# Shaping an antibody against a Cellvibrio DUF1150 protein

The surface this antibody covers is mostly strands and their connecting loops, with hydrophobic patches among charged side chains and a histidine-bearing tail. It belongs to a DUF1150 family protein from an unclassified Cellvibrio.

The target sequence: MSESITYALKVIPDDKEIPCHLSELKKDDLFYLVQASKKSELLVATDNAFQSNVNGQTIWSIPHEAHA

The starting antibody variable domains: VH: EVQLVESGGGLVQPGGSLRLSCAASGFSFDASRMNWVRQAPGKGLEWVGEILMEKKGYTTHYAESVKGRFTISRDDSKNSLYLQMNSLKTEDTAVYYCARKPQGAFFAGQFIMINSPWGQGTTVTVSS VL: DIVMTQTPLSLSVTPGQPASISCKSSQSLLANLDRNLLNWVLQKPGQSPQRLIYEASNRLSGVPDRFSGSGSGTDFTLKISRVEAEDVGVYYCMQTLSPWTFGQGTKLEIK

Co-folded model of the target and the binder:
């Protein structure tokens, strides 16, 4: 298991959490970011995920704010 | 580009009232937590209060020094933030700034801050 | 409230010389994923405050690399490696873990 990858846990009804790729996050989605098996605080997406090209790599970004 | 423009400052006597406005543009105002910060002449910055978004019930929080006298509100349809100040005291004399709580982005594997400049400020003078 | 204490409150620096400002918080500012919720803010004469550093050590876009932030938990430092005339103003540390609180400010002047 790679500990270097950051992924999202999207929060859905009944307090369930589903793993998802950053590209799947939409404005107003509730989620955690997970790094090295540690969760962030609960976040809310402030816009849809978007991609950009940095040094020839396609990267996905998620604008957010702390929910609480 | 993000802009915040405060207005409504002026001269008022102790015990009086004044309403400040902040016009916002260049960002998703309805998705942003908004703050008022003040600075008395020759003094440092002091947080006054905040208001959260509609999905958080427009919840407000205030510094103890202004609680019960000041009310923060917002109109998301007009991208505007307001500060109603009642029962004003001489210690309320200050430049009042509106400020967005900075939002983040997770970008290229790292957390970054989306730039959130402060407004220009509006001056309130409470004097007999 | 989280109390933020800055030292020194005033600096007078010869151009080209370094400057260092300390900020201590009454509580740890360390949040999840090891993020320190500490900003450095500059207010130039006659201007509104502007952010320089977020999360203790990250420069905002457009901030010269002569500014560096360090520290974790309760102890933080802002350094300017070579002070320039445009750096004059009042520097504040500010925490964003709870309702915002600011240090007292450090006035930087050119000697």
């Amino acid at each position: 298991m790679s500990e270097s990858i950051t992924y999202a846990l999207k929060v859905i009804p009944d307090d369930k959490e589903i793993p998802c790729h950053l590209s799947e996050l939409k404005k107003d989605d509730l989620f955690y970011l997970v790094q090295a098996s540690k969760k962030s605080e609960l976040l809310v997406a402030t816009d849809n995920a978007f991609q950009s090209n940095v040094n020839g790599q396609t990267i996905w970004s998620i604008p957010h704010e702390a929910h609480a | 580009e993000v802009q915040l423009v405060e207005s409504g400052g002026g001269l008022v006597q102790p015990g009086g009232s004044l309403r400040l406005s902040c016009a916002a543009s260049g960002f998703s105002f309805d998705a942003s937590r908004m703050n008022w910060v003040r600075q008395a002449p020759g003094k440092g910055l002091e947080w006054v209060g905040e208001i959260l978004m509609e999905k958080k019930g427009y919840t407000t929080h205030y510094a103890e020094s202004v609680k019960g006298r000041f009310t923060i509100s917002r109109d998301d349809s007009k991208n505007s933030l307001y500060l109603q100040m009642n029962s004003l005291k001489t210690e309320d004399t200050a430049v009042y700034y509106c400020a967005r709580k900075p939002q983040g982005a997770f970008f290229a594997g790292q957390f970054i801050m989306i730039n959130s400049p402060w407004g220009q400020g509006t001056t309130v003078t409470v004097s007999s | 409230d989280i109390v933020m204490t800055q030292t020194p409150l005033s600096l007078s620096v010869t151009p080209g010389q370094p400057a260092s400002i300390s900020c201590k918080s009454s509580q740890s500012l360390l949040a999840n994923l090891d993020r320190n919720l500490l900003n450095w803010v500059l207010q130039k004469p006659g201007q509104s405050p502007q952010r320089l550093i977020y999360e203790a050590s990250n420069r905002l876009s457009g901030v010269p690399d002569r500014f560096s932030g360090s520290g974790s938990g309760t102890d933080f430092t802002l350094k300017i490696s070579r002070v320039e005339a445009e750096d004059v103003g009042v520097y504040y540390c500010m925490q964003t873990l709870s309702p915002w609180t600011f240090g007292q400010g450090t006035k930087l002047e050119i000697k």

All structures and binding changes here are computational predictions, not observations. H: and L: mark the heavy and light chains, and unprefixed residues belong to the target. Numbering is sequential along each chain, not an antibody scheme.

Initially, the heavy chain's third binding loop, CDR-H3, lays phenylalanines against the target and pairs backbones with Ile62 and His64. H:Arg33 holds the tail, while CDR-L1 meets the loop from Lys38 to Glu41. Each round modifies the reference, meaning the best design so far.

## H:arginine 33 to isoleucine, L:leucine 33 to phenylalanine

Does this pair gain or lose affinity? It is predicted to lose. H:Arg33 forms a salt bridge with Glu65 and hydrogen-bonds to the backbone from Ala66 to Ala68, while L:Leu33 rests against Lys38, Lys39 and Ser40. The variant cannot be placed reliably, so its contacts offer no explanation.

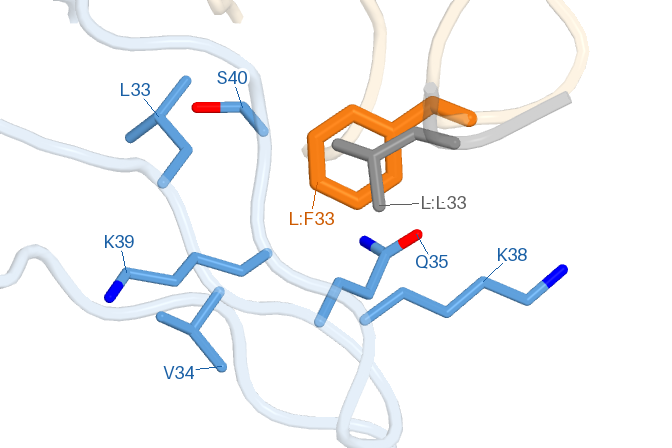
L:leucine 33 to phenylalanine near Leu33, Val34 and Lys38, with the old side chain gray, the new orange and target residues blue. These views use one predicted model apiece and draw its polar contacts as dashes; a bond that most other predictions lack is treated as absent in the text.

## H:lysine 56 to phenylalanine

Would you regret ordering this swap? Not really; predicted binding is about unchanged. This CDR-H2 position keeps touching His67 but trades a hydrogen bond to its backbone for packing against Val44, perhaps an even exchange. The reference stays.

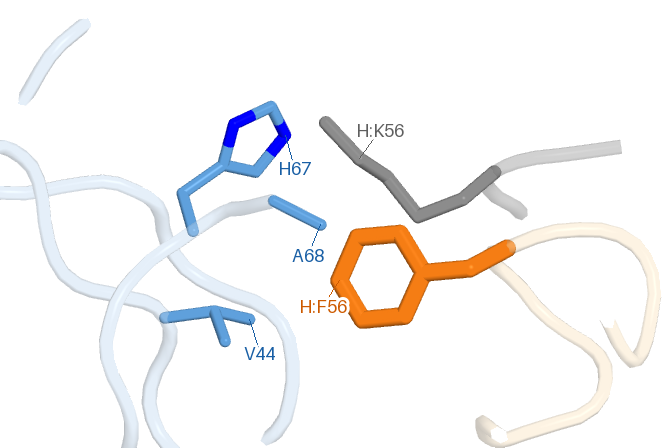
H:lysine 56 to phenylalanine beside Val44, His67 and Ala68.

## H:serine 32 to arginine, H:arginine 33 to asparagine

What verdict does this CDR-H1 pair earn? Unfavourable; computed binding goes down. Arginine appears at a position with no steady target contact and disappears from one that holds Glu65 and the tail. The new binding geometry is uncertain, and neither swap can be blamed alone.

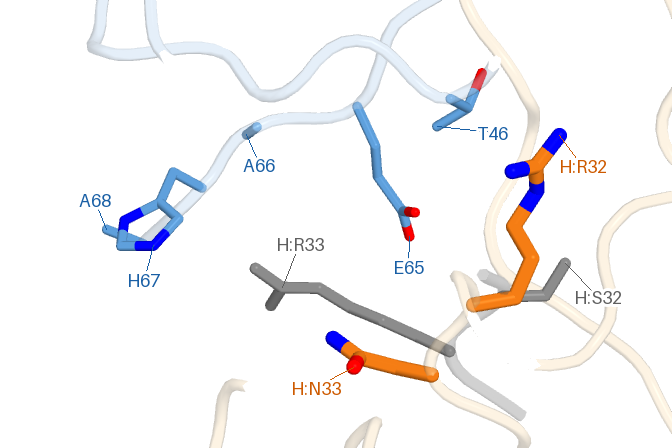
H:serine 32 to arginine and H:arginine 33 to asparagine near Thr46 and Glu65.

## H:phenylalanine 106 to isoleucine, L:leucine 33 to histidine

Should these go into affinity maturation? No; they are predicted to undermine binding. H:Phe106 nestles against Thr6, Leu22 and Leu33, a patch that isoleucine may fill less well. Histidine also makes the light-chain contact more polar, and without a dependable structure the cause stays open.

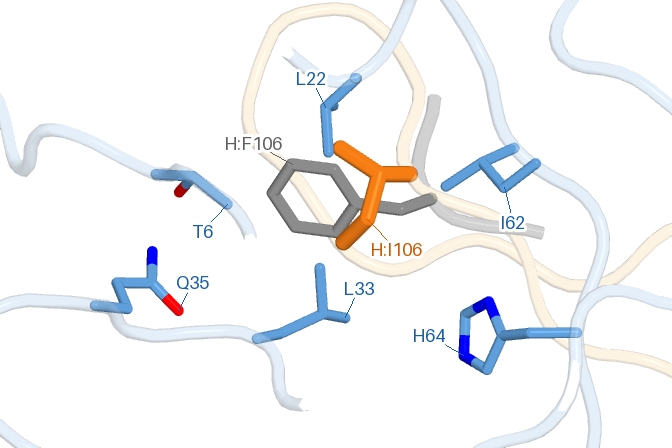
H:phenylalanine 106 to isoleucine among Thr6, Leu22 and Leu33.

## H:lysine 56 to phenylalanine, H:alanine 105 to isoleucine

Does affinity rise or fall here? It rises sharply in the prediction, and this becomes the reference. H:Ala105 only grazes the target, whereas H:Ile105 reaches Phe50, Ser61 and Pro63. H:Phe56 lies against Val44, His67 and Ala68. Since the phenylalanine alone changes little, isoleucine probably drives the gain by covering hydrophobic surface, though the two may cooperate.

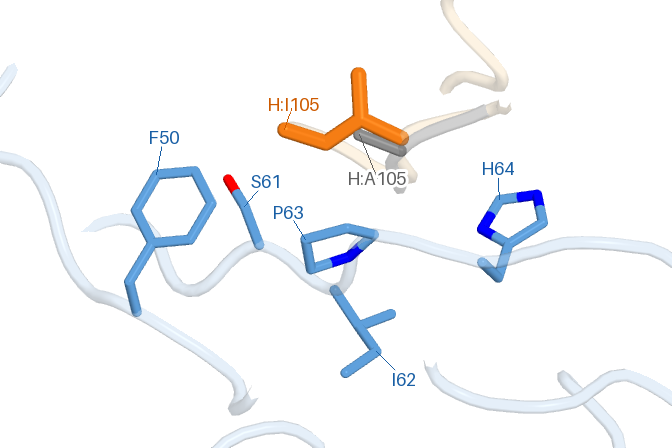
H:alanine 105 to isoleucine beside Phe50, Ser61 and Pro63.

## H:leucine 52 to isoleucine, L:leucine 33 to glutamate

Is this an order you would regret? Probably; modelled binding gets far worse. H:Leu52 touches Ala68, and L:Leu33 lies along Gln35 and Lys38 to Ser40. Glutamate may be costly to bury even near lysines, but the variant has no trustworthy placement and either swap could be responsible.

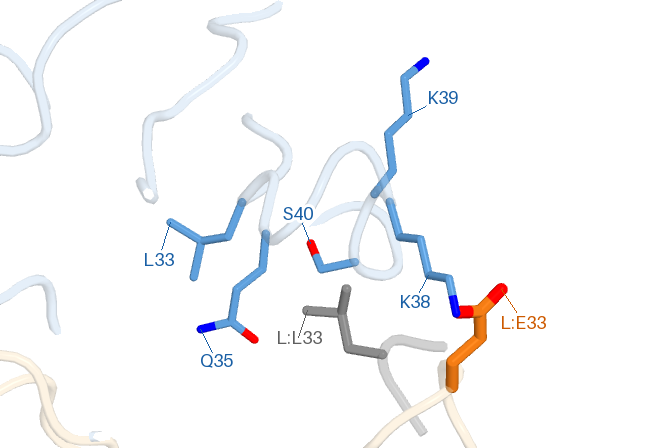
L:leucine 33 to glutamate, laid onto the earlier design's pose, near Gln35, Lys38 and Lys39.

## H:phenylalanine 106 to asparagine

How should we judge this swap? Unfavourably; predicted binding drops. Asparagine gives up the ring's packing against Thr6, Leu22 and Leu33, along with the backbone bond to Ile62, and merely brushes Leu22, Trp60 and Ser61. This patch appears to need a large hydrophobic side chain, consistent with the earlier round that puts isoleucine here.

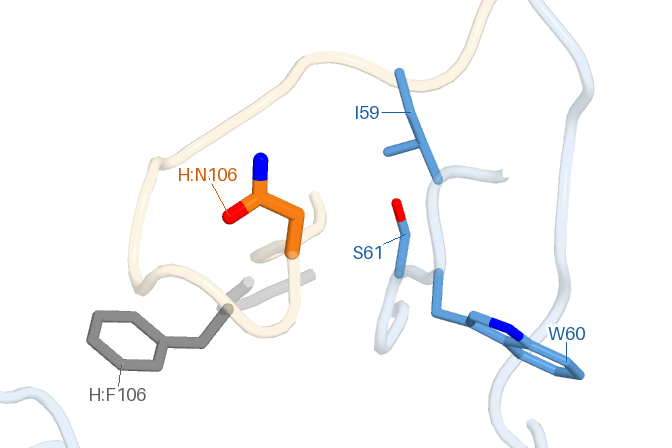
H:phenylalanine 106 to asparagine near Ile59, Trp60 and Ser61, with the old binder laid onto the new pose.

## L:leucine 33 to phenylalanine

Does this swap, on its own, belong in affinity maturation? No; it seems to weaken computed binding. The ring keeps leucine's partners and adds the target's Leu33 and Val34, while H:Leu52 loses Ala68. Touching more residues need not mean fitting better, and the ring may simply be too bulky.

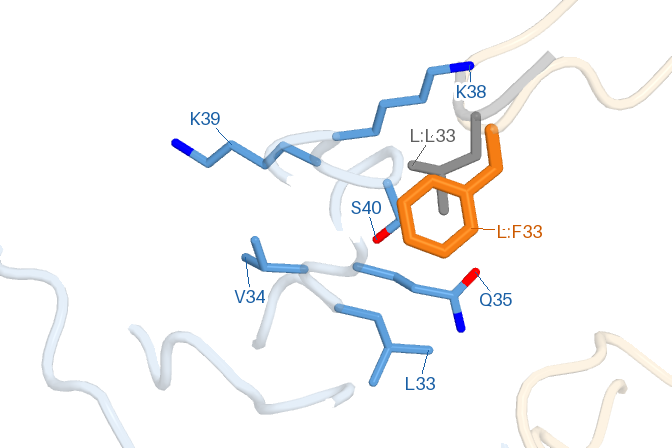
L:leucine 33 to phenylalanine beside Leu33, Val34 and Gln35.

## H:glutamine 103 to leucine

Is affinity gained or lost? Neither, by the prediction, so glutamine stays. Leucine still leans on Thr46 but cannot hydrogen-bond to it, which suggests that this CDR-H3 bond adds little overall.

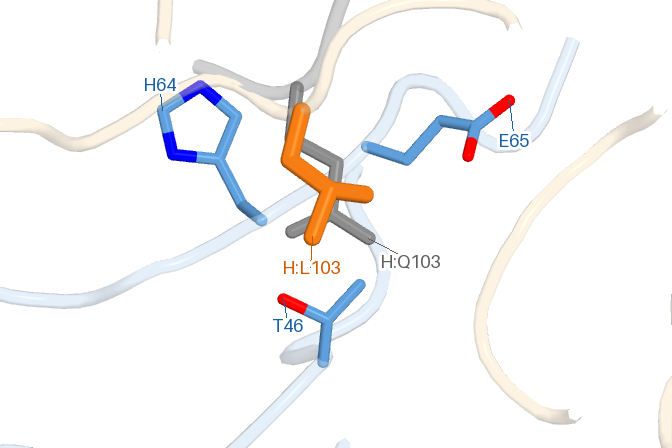
H:glutamine 103 to leucine near Thr46, His64 and Glu65.

## H:arginine 33 to threonine

Would ordering this one bring regret? No, predicted binding improves greatly, giving a new reference. In the outgoing reference, arginine hydrogen-bonds to the Ala66 backbone. Threonine instead bonds to Glu65 through both backbone and side chain. Around it, H:Gln103 switches its hydrogen bond from Thr46 to Glu65, H:Lys101 takes over Ala66, and H:Met53 meets Val44.

A compact hydroxyl-bearing residue may let this network form. Isoleucine and asparagine lack that hydroxyl, though their rounds include second swaps that cloud the comparison.

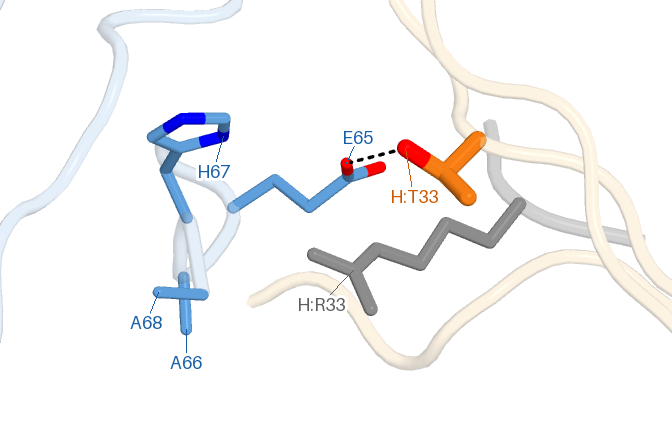
H:arginine 33 to threonine beside Glu65, Ala66, His67 and Ala68.

## H:lysine 101 to tyrosine, H:phenylalanine 107 to serine

What is the verdict on this CDR-H3 pair? Neutral; modelled binding is flat, and neither is kept. Tyrosine still touches Glu65 but drops the bond to Ala66. Serine exchanges packing against Val54 and Ile59 for a hydrogen bond to Ser61, which may offset the losses.

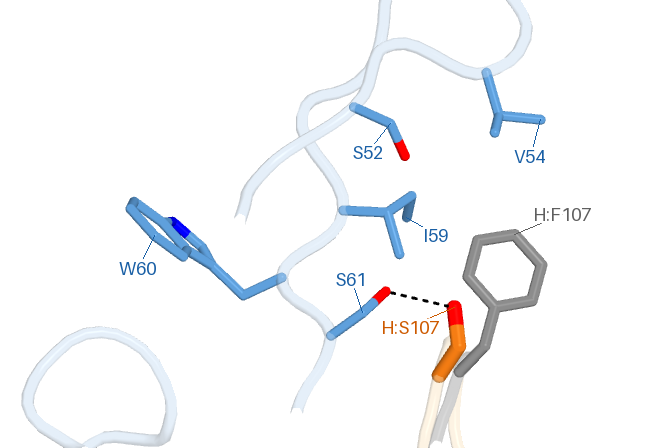
H:phenylalanine 107 to serine near Val54, Ile59 and Ser61.

## H:serine 32 to aspartate, H:isoleucine 105 to methionine

Should this pair be carried forward? No; it is expected to weaken binding. Where serine only skims Glu65, aspartate brings a like charge close. Methionine retains Phe50 and Pro63 and adds Ser61, so repulsion is the more obvious suspect, although neither swap is tested alone.

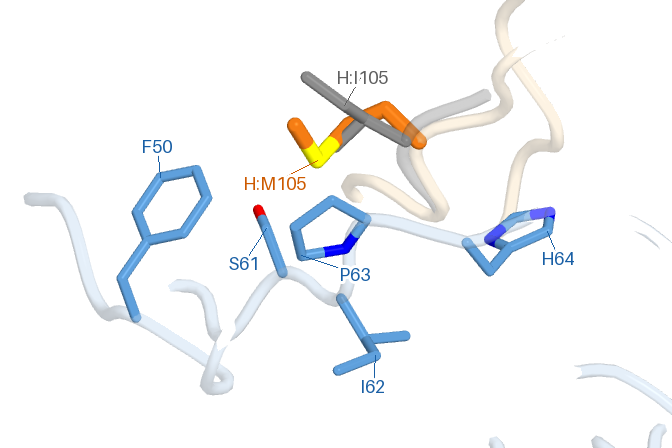
H:isoleucine 105 to methionine beside Phe50, Ser61 and Pro63.

## H:lysine 101 to tyrosine, H:glycine 104 to asparagine

Which way does affinity move? Neither way appreciably in the computation, so the reference stands. Tyrosine replaces the hydrogen bond to Ala66 with packing. Asparagine preserves the backbone pairing with His64 and rests against that residue, suggesting there is room for a side chain.

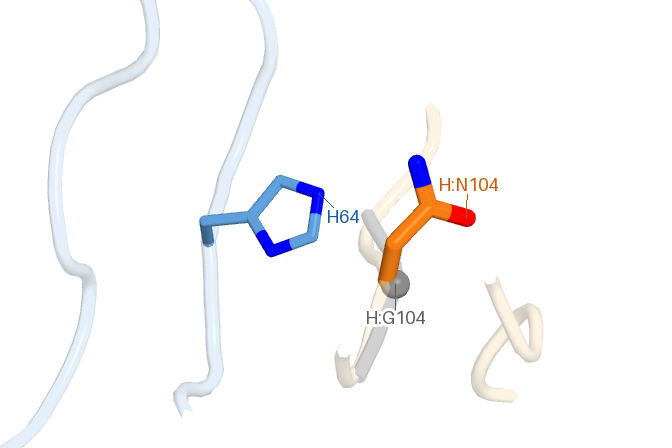
H:glycine 104 to asparagine beside His64.

## H:glycine 104 to histidine, H:phenylalanine 107 to threonine

Would you be sorry to order these? No, they improve predicted binding, and both enter the reference. Histidine keeps glycine's backbone bonds to His64. Threonine leaves Val54 and Ile59 to hydrogen-bond with Ser61, and its branched shape may suit an extended backbone. Serine makes that bond too in a neutral round, so contacts do not fully explain the gain.

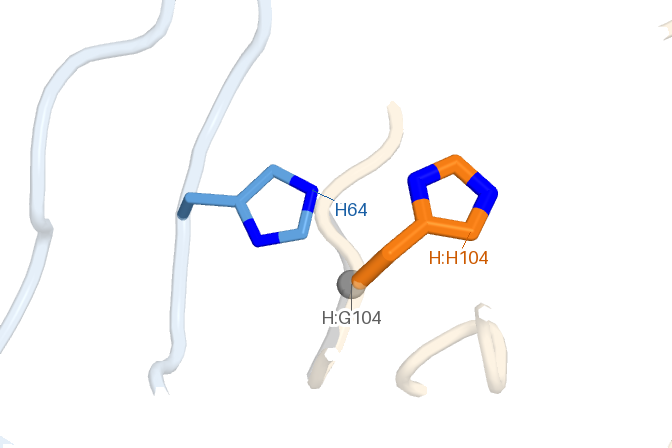
H:glycine 104 to histidine beside His64.

## H:lysine 55 to valine, H:histidine 104 to tyrosine

How does this pair rate? Neutral; computed binding holds level, and the reference stays. In CDR-H2, valine gives up lysine's bond to the Asp28 backbone and its packing against Leu30 and Val44. Tyrosine adds packing against His64, possibly compensating.

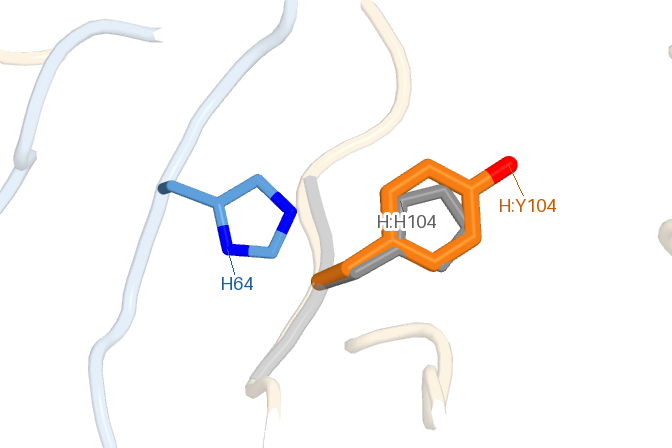
H:histidine 104 to tyrosine beside His64.

## H:phenylalanine 56 to tyrosine, H:histidine 104 to tyrosine

Do these merit a place in affinity maturation? They are optional; predicted binding seems unaffected, and neither is adopted. H:Tyr56 keeps His67 but trades Leu30 and Val44 for Ala68, while H:Tyr104 preserves the backbone bonds to His64. Both positions appear to tolerate a different ring.

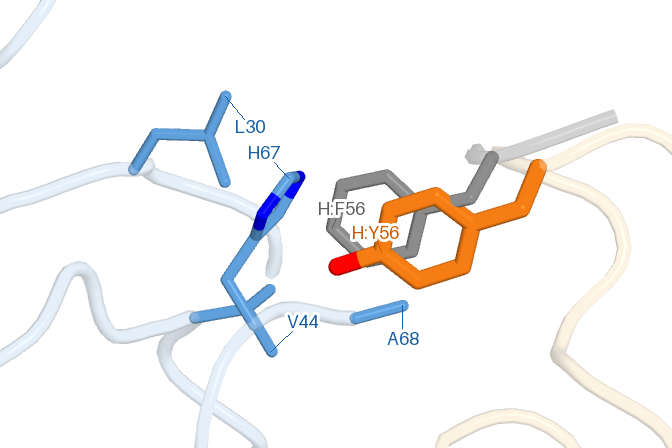
H:phenylalanine 56 to tyrosine among Leu30, Val44, His67 and Ala68.

## What this target wants

The best design carries H:Thr33, H:Phe56, H:His104, H:Ile105 and H:Thr107. Its interface is confidently modelled, and it is predicted to bind far better than the start.

Its sequence: VH: EVQLVESGGGLVQPGGSLRLSCAASGFSFDASTMNWVRQAPGKGLEWVGEILMEKFGYTTHYAESVKGRFTISRDDSKNSLYLQMNSLKTEDTAVYYCARKPQHIFTAGQFIMINSPWGQGTTVTVSS VL: DIVMTQTPLSLSVTPGQPASISCKSSQSLLANLDRNLLNWVLQKPGQSPQRLIYEASNRLSGVPDRFSGSGSGTDFTLKISRVEAEDVGVYYCMQTLSPWTFGQGTKLEIK

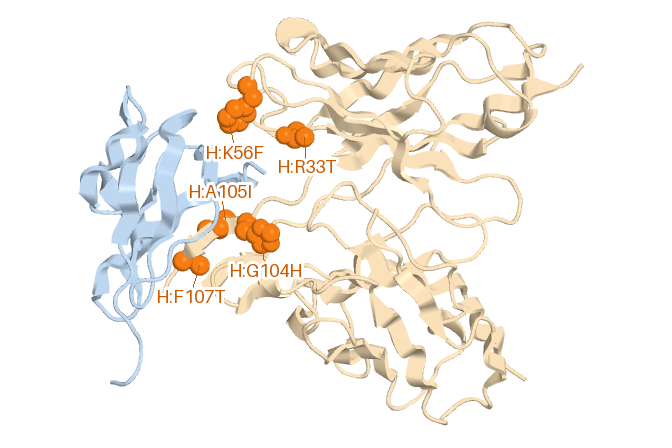
The final complex, with the target pale blue, the binder pale orange and side chains that differ from the start as orange spheres.

The predictions favour a CDR-H3 that pairs backbones with Ile62 and His64 and supplies hydrophobic bulk: H:Ile105 against Phe50 and Pro63, and H:Phe106 against Thr6, Leu22 and Leu33. Around that core they favour small hydroxyl-bearing residues, with H:Thr33 at Glu65 and H:Thr107 at Ser61, the latter supported only together with H:His104. Positions H:56, H:103 and H:104 appear more permissive.

They argue against a small polar residue at H:106 and, less certainly, a negative charge at H:32 beside Glu65. At L:33 they favour keeping leucine, since every variant that replaces it is predicted to bind less well.